# Side-chain replacements in a minibinder against HypA

The target was the hydrogenase maturation factor HypA from Pseudomonadota.

Target sequence: MHELSVARALLRQVERVARTHGVDAASGVVRRVNLRIGALSGIEPDLLARAFPEVARGSLAQGAVLSIEVVPVRVRCDDCGAESAVAANHLVCPVCASAHTHLVAGDELLLVSLDLEKANDV

Starting binder sequence: MKRIEVPTEKFIYIDDDGNEYRFTPISAERIAGGIDYELAYEIGLEILERLEAEGRREIYASEFNEMFEEILEELQ

Backbone model:
Amino acid sequence: MHELSVARALLRQVERVARTHGVDAASGVVRRVNLRIGALSGIEPDLLARAFPEVARGSLAQGAVLSIEVVPVRVRCDDCGAESAVAANHLVCPVCASAHTHLVAGDELLLVSLDLEKANDV
Amino acid sequence: MKRIEVPTEKFIYIDDDGNEYRFTPISAERIAGGIDYELAYEIGLEILERLEAEGRREIYASEFNEMFEEILEELQ
């Protein structure tokens, strides 16, 4: 399952970010992982949210909530220059009907922020 | 409770034809292709960290290829 591999990679990123700010499993816990997932990323938010708890067992992110914002697809039209939100299966400029468009958003998986609690801050 | 913001939207990949694409951690899998997703994503994260440490926001295809292979070898 693609989402399990994504969940493992995400956990590594979470651990890197926490460590950079002086937090590891001995010194704190991650409570929430805030993500942006593009509609064209190939990643299903519900499947990722179900996979992540399994991957996070025993880590500083055990029990963390995944908060996911789905990012709509946006394109820039090469003919008229408009930037527009479009359907993921219809990458056509809604202003001029041109199919000469390129993606500017909607294919990403981004860790946006972490909510964490340090053991000694409570 | 403390919130840590992760800066995420400032990096550009430039291919051999000069086309510019937003570069995020999953871009490494899309550019390299045919490699385990988890491994490619981790390589992508490392590339971004190195660019940020150097104060850079752009990476060219030839440099991406060199960094990708170097990091891949280090992880194995």

All structures and binding effects were computational predictions, not measurements.

## Trial 1

The predicted outcome of R3L + E38Y + E49R was a large loss against the starting baseline. The binder's Arg3, Glu38 and Glu49 had formed salt bridges with target Asp115, Arg12 and Arg16, respectively. The variant could not be placed reliably, plausibly because all three charge pairs were removed.

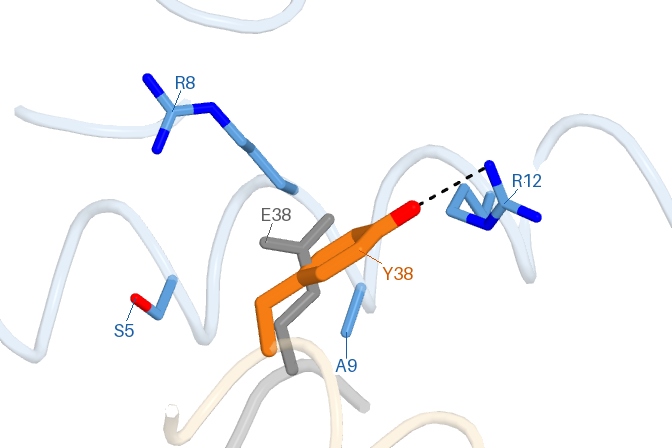
E38Y near target Arg8, Ala9 and Arg12, with the old side chain gray, the new one orange and target residues blue. Throughout, dashed lines are the polar contacts of just the one model drawn; the description keeps to bonds found in a majority of the models.

## Trial 2

Following T8Q + E46Q + E49D, the binder was predicted to bind more strongly and became the baseline. Its Gln8 hydrogen-bonded to the backbone of target Leu111, where threonine had made no lasting contact. Gln46 gave up a salt bridge to target Arg16 while Asp49 kept one, suggesting that one acidic partner there sufficed.

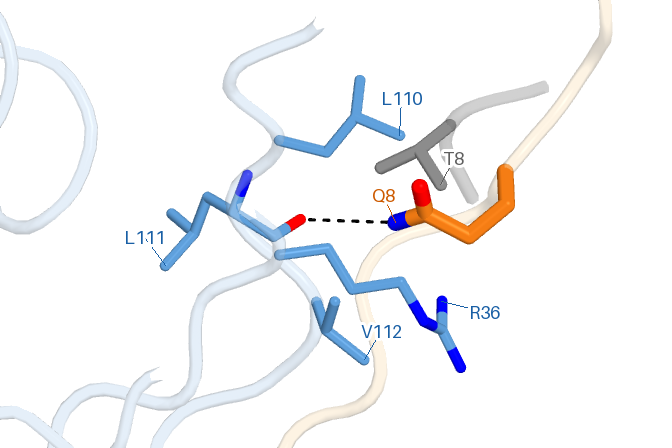
T8Q beside target Arg36, Leu110, Leu111 and Val112.

## Trial 3

The R30Y + D49Q variant was expected to bind far less avidly than the baseline. Binder Arg30 had paired with target Asp107 and hydrogen-bonded to the backbone of target Leu40, Ser41 and Asp107. Neutral replacements could preserve neither that salt bridge nor the one from binder Asp49, and no dependable pose emerged.

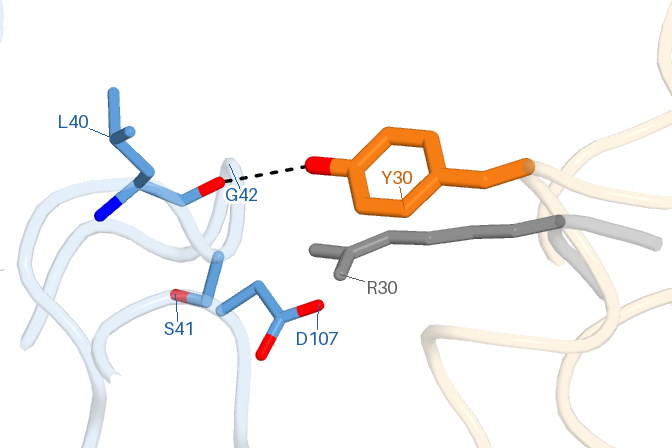
R30Y near target Leu40, Ser41 and Asp107.

## Trial 4

For I4K + R22K + D36P, the computed interface was much poorer than the baseline's, and its geometry was uncertain. Binder Ile4, in the first strand, had rested against target His21 and Leu116, a largely nonpolar site probably unsuited to lysine. The other two positions had only grazed the target.

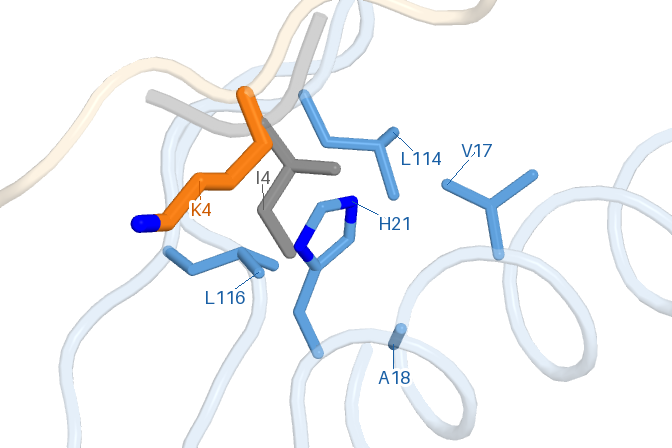
I4K among target Val17, His21, Leu114 and Leu116.

## Trial 5

In models of the complex, D36E + E38D bound less favorably than the baseline. Binder Glu36 gained a hydrogen bond to target Ser5. The shorter Asp38 kept a salt bridge to target Arg8 but shifted its packing from Arg8 and Ala9 to Ser5 and Arg12. These contacts did not clearly explain the loss.

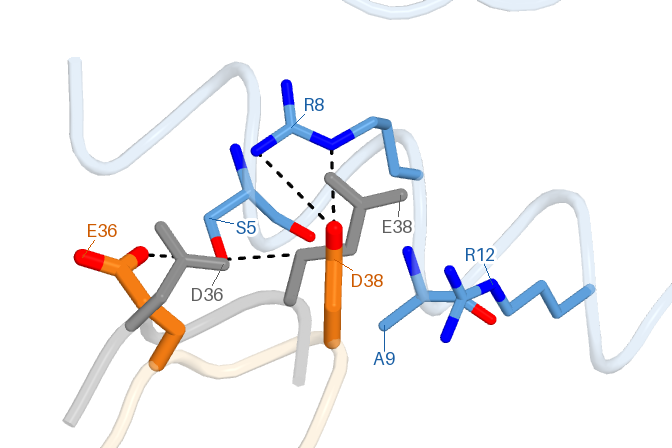
E38D and D36E near target Ser5, Arg8, Ala9 and Arg12.

## Trial 6

With Q8T + I26A + D49E, predicted affinity rose, giving a new baseline. The longer binder Glu49 lay against target Arg16 as well as pairing with its charge. Ala26, in the binder's first helix, reduced several glancing contacts to one with target Leu109. Either change may have outweighed the loss of Gln8's hydrogen bond.

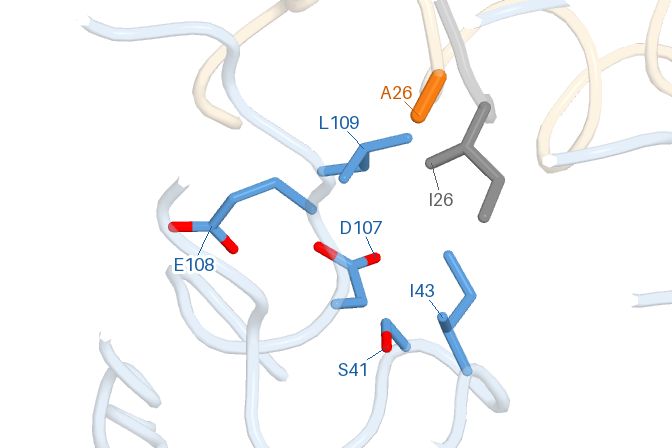
I26A beside target Ser41, Ile43, Asp107 and Leu109.

## Trial 7

The modelled effect of K2N + Y21L + Y41W was a large loss. Binder Trp41 reached target Leu10 but lacked the tyrosine's hydrogen bond to target Gln13, and Leu21 loosened the packing on target His102 and Leu103. Binder Asn2 kept its backbone bond to target Leu116, making the aromatic positions the likelier causes.

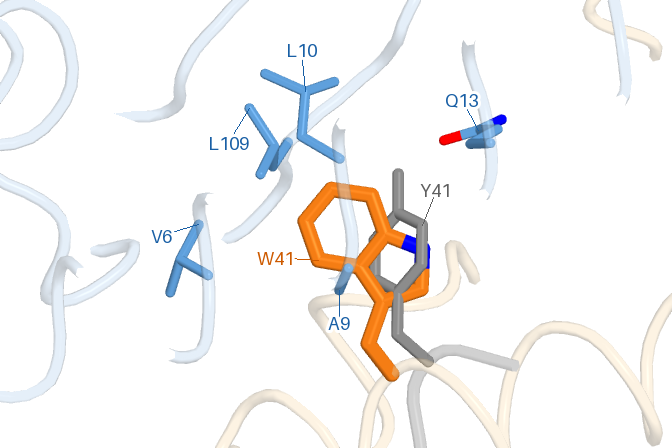
Y41W among target Ala9, Leu10, Gln13 and Leu109.

## Trial 8

Following E42V + L45H, predicted binding was weaker. In the binder's second helix, Val42 traded a salt bridge with target Arg16 for packing on Arg12. Binder His45 hydrogen-bonded to target Gln13, while Tyr41 lost its own bond to that residue. The histidine also lacked leucine's contact with target Arg16, so its polarity may have brought little benefit.

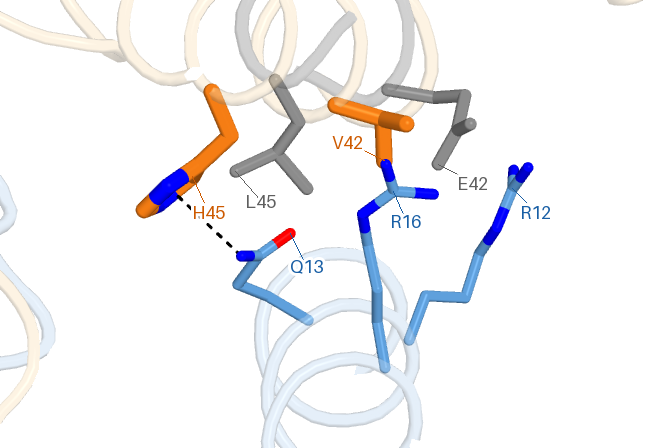
L45H and E42V facing target Arg12, Gln13 and Arg16.

## Trial 9

The R3N + Y37Q + E38Q variant was likely to bind much less avidly than the baseline, and had no reliable pose. Binder Tyr37 had covered target His2, Ser5, Val6 and Ala9. The three amides removed this ring along with salt bridges to target Asp115, Arg8 and Arg12, leaving the cause unresolved.

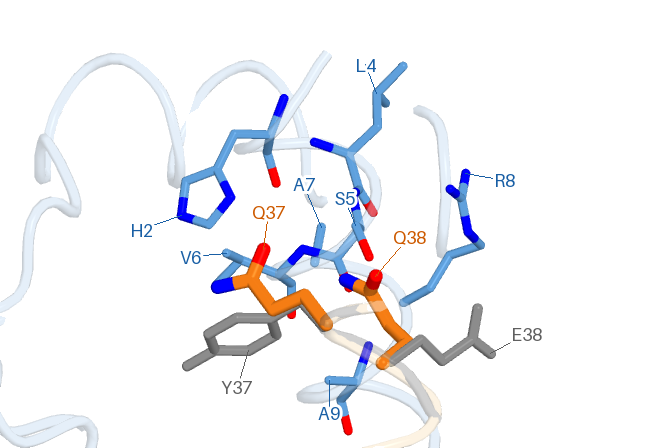
E38Q and Y37Q laid onto the earlier design's pose, near target His2, Ser5, Val6, Arg8 and Ala9.

## Trial 10

For T8Q + E42L, the computed interface was better, and this variant became the baseline. Binder Gln8 regained its hydrogen bond to the backbone of target Leu111. Binder Leu42 gave up the salt bridge with target Arg16 and lay against Arg12, whose aliphatic stem can accommodate a nonpolar neighbor. Valine had made the same exchange in trial 8, so that contact alone did not explain the gain.

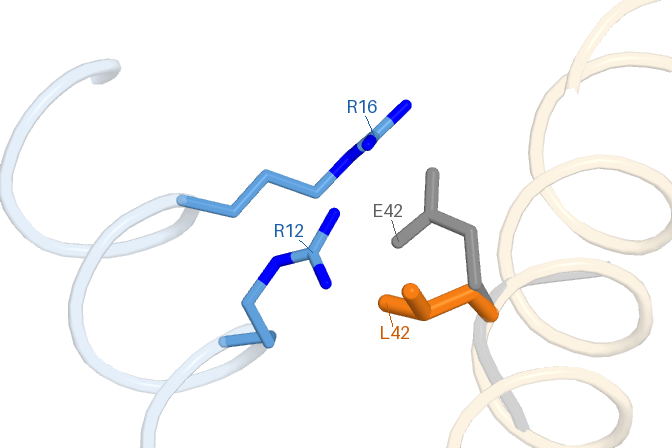
E42L beside target Arg12 and Arg16.

## Trial 11

In the models, Q8N + G33P + Y41I bound far less favorably than the baseline, without a trustworthy pose. Binder Tyr41 had spanned target Ala9, Gln13 and Leu109, probably beyond isoleucine's reach. The shorter Asn8 might have missed the target backbone, and Pro33 might have strained a binder loop.

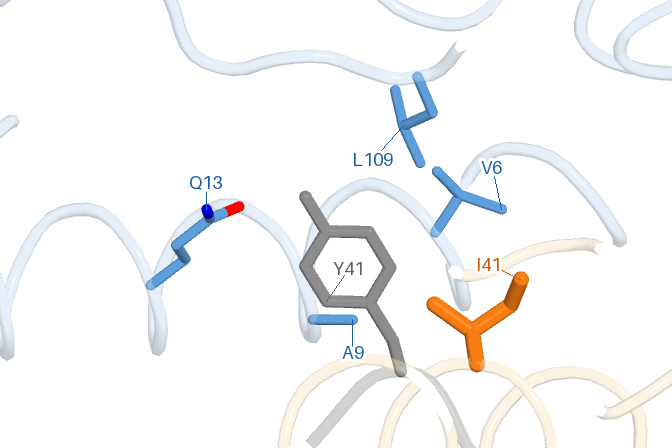
Y41I near target Val6, Ala9, Gln13 and Leu109.

## Trial 12

With I4F + R30N + E49N, predicted affinity fell sharply. Binder Phe4 retained isoleucine's contacts, but Asn30 only brushed target Asp107, and Asn49 offered target Arg16 a neutral hydrogen bond. Losing two salt bridges was the most evident explanation.

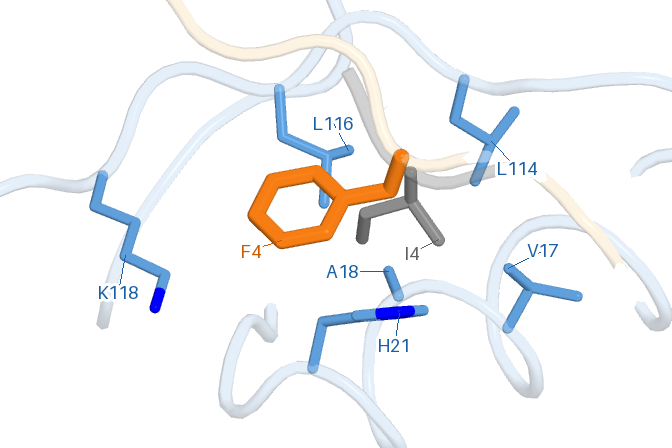
I4F among target Val17, His21, Leu114 and Leu116.

## Trial 13

The predicted result of K2R + E5K + Y41E was a large loss. Binder Arg2 kept the backbone bond to target Leu116, and Lys5 remained peripheral. Binder Glu41 touched only target Ala9, abandoning Gln13 and Leu109, which suggested that an acid substituted poorly for the ring.

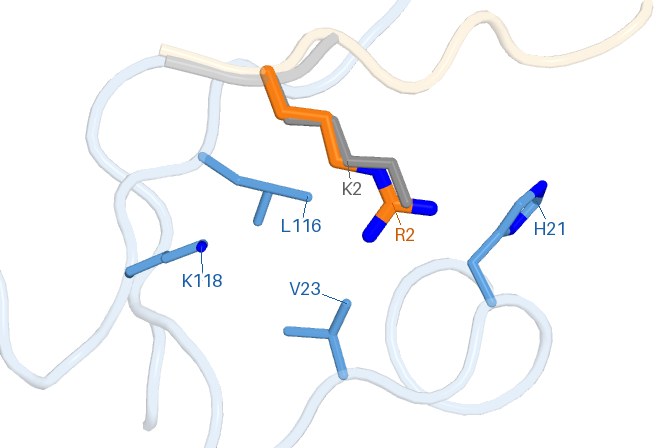
K2R near target His21, Leu116 and Lys118.

## Trial 14

Following A26L + Y41I, the binder was expected to bind far more weakly. Its Ile41 retained only target Ala9 from the tyrosine's partners. Binder Leu26 packed against target Ser41, Ile43 and Leu109, but the nearby Arg30 lost its salt bridge to target Asp107, possibly displaced by the added bulk.

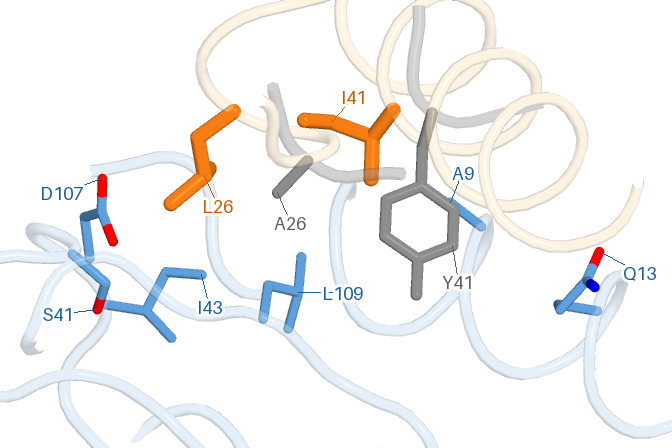
Y41I and A26L near target Ala9, Gln13, Ser41, Ile43 and Leu109.

## Trial 15

The M1E + R3E + A26G variant was likely to bind about as well as the baseline, which was retained. Binder Glu1 shed methionine's packing, and Gly26 made no lasting contact. Binder Glu3 hydrogen-bonded to target Ser113 but faced the like charge of Asp115. The original salt bridge there therefore appeared dispensable.

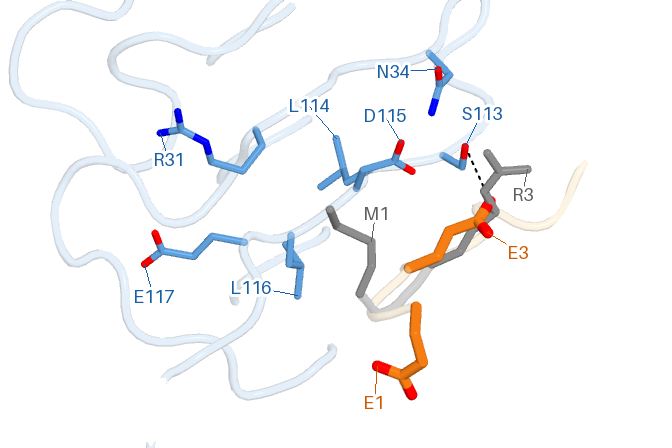
R3E and M1E beside target Arg31, Ser113, Asp115 and Leu116.

## Trial 16

For V6L + Y37M + L45F, the computed interface improved, establishing a new baseline. Binder Phe45 reached beyond target Gln13 to Leu10 and Leu109, plausibly burying more nonpolar surface. Binder Leu6 kept valine's contacts with target Val17, Leu111 and Val112, while Met37 retained only target His2 and Ser5. The hydrogen bond from binder Gln8 moved to target Arg36.

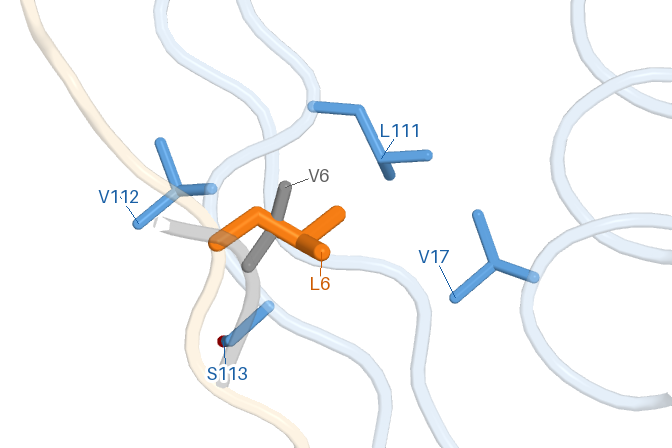
V6L against target Val17, Leu111 and Val112.

## Trial 17

In models of the complex, T24N + A26L + I31F bound less favorably than the baseline. Binder Asn24 hydrogen-bonded to the backbone of target Asp107, and Phe31 made no steady contact. Binder Leu26 again met target Ser41, Ile43 and Leu109, while Tyr41 lost Leu109, suggesting competition for that surface.

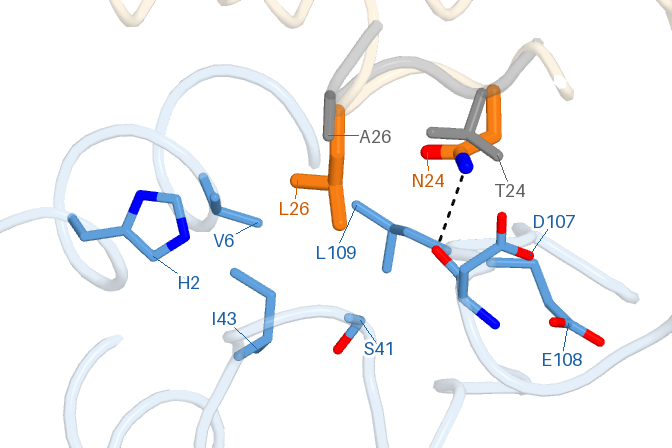
A26L and T24N near target Ser41, Ile43, Asp107 and Leu109.

## Trial 18

With A26L + D36S + E49D, predicted affinity dropped steeply. Binder Asp49 kept the salt bridge to target Arg16 and bonded to Gln13, but lost glutamate's packing, and Ser36 stayed clear of the target. Binder Leu26 occupied the same patch as before while Gln8, Arg22 and Thr24 lost contacts, perhaps reflecting a shifted fit.

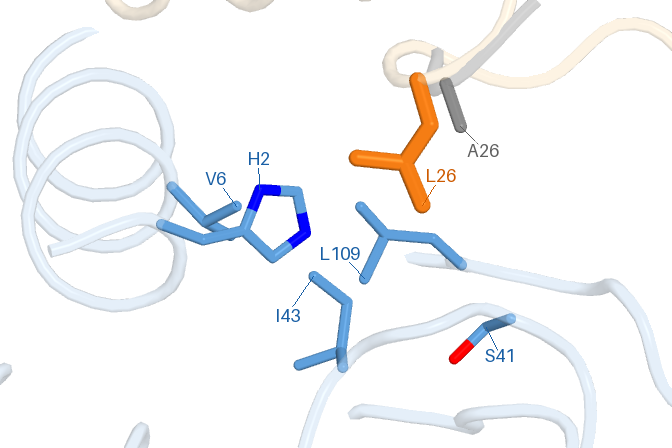
A26L beside target Ser41, Ile43 and Leu109.

## Trial 19

The predicted outcome of I4Q + Y41K was a large loss, with no reliable pose. Binder Ile4 had packed against target His21 and Leu116, and Tyr41 against target Val6, Ile43 and Leu109. Flexible polar side chains probably suited neither patch.

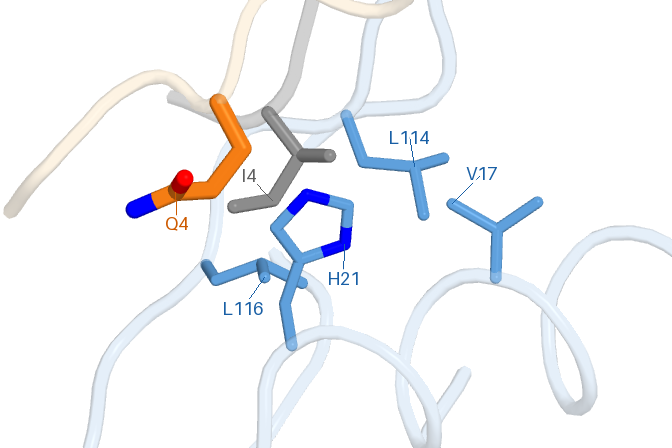
I4Q among target Val17, His21, Leu114 and Leu116.

## The final design and the target's preferences

The best design came from trial 16. It carried V6L + T8Q + I26A + Y37M + E42L + L45F + E46Q and was predicted to bind far better than the starting binder, with a confidently modelled interface.

Final binder sequence: MKRIELPQEKFIYIDDDGNEYRFTPASAERIAGGIDMELAYLIGFQILERLEAEGRREIYASEFNEMFEEILEELQ

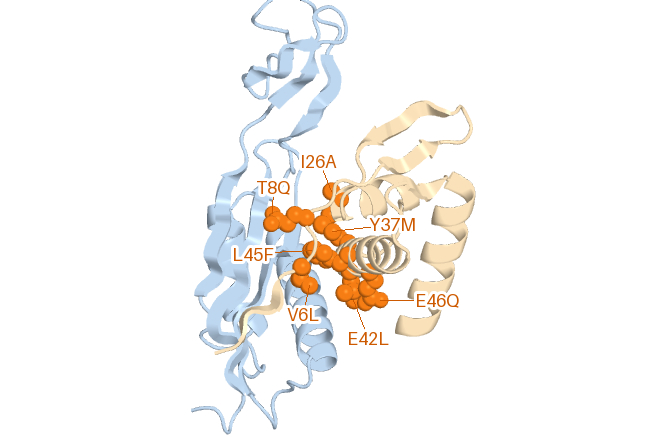
The final complex, with the target pale blue, the binder pale orange and side chains differing from the start as orange spheres.

Because replacements always came in groups, preferences at single positions remained inferences. The predictions favored backbone pairing of binder residues 2, 4 and 6 with target Leu116, Leu114 and Val112, supported by aliphatic side chains at 4 and 6. On the binder's second helix, they favored Tyr41 and Phe45 over the nonpolar surface around target Leu109, with Met37 and Leu42 alongside. They also favored acids at binder positions 38 and 49, preferably glutamate, facing target Arg12 and Arg16. Binder Arg22 paired with target Asp107 and Glu108 in the final model, and every variant lacking Arg30 fared much worse, although that residue had no final contact.

The predictions argued against replacing binder Tyr41, placing polar residues at position 4, or removing the negative charge at 38 or 49. Position 26 appeared best kept small: leucine added contacts there, yet every variant carrying it was predicted to bind more weakly.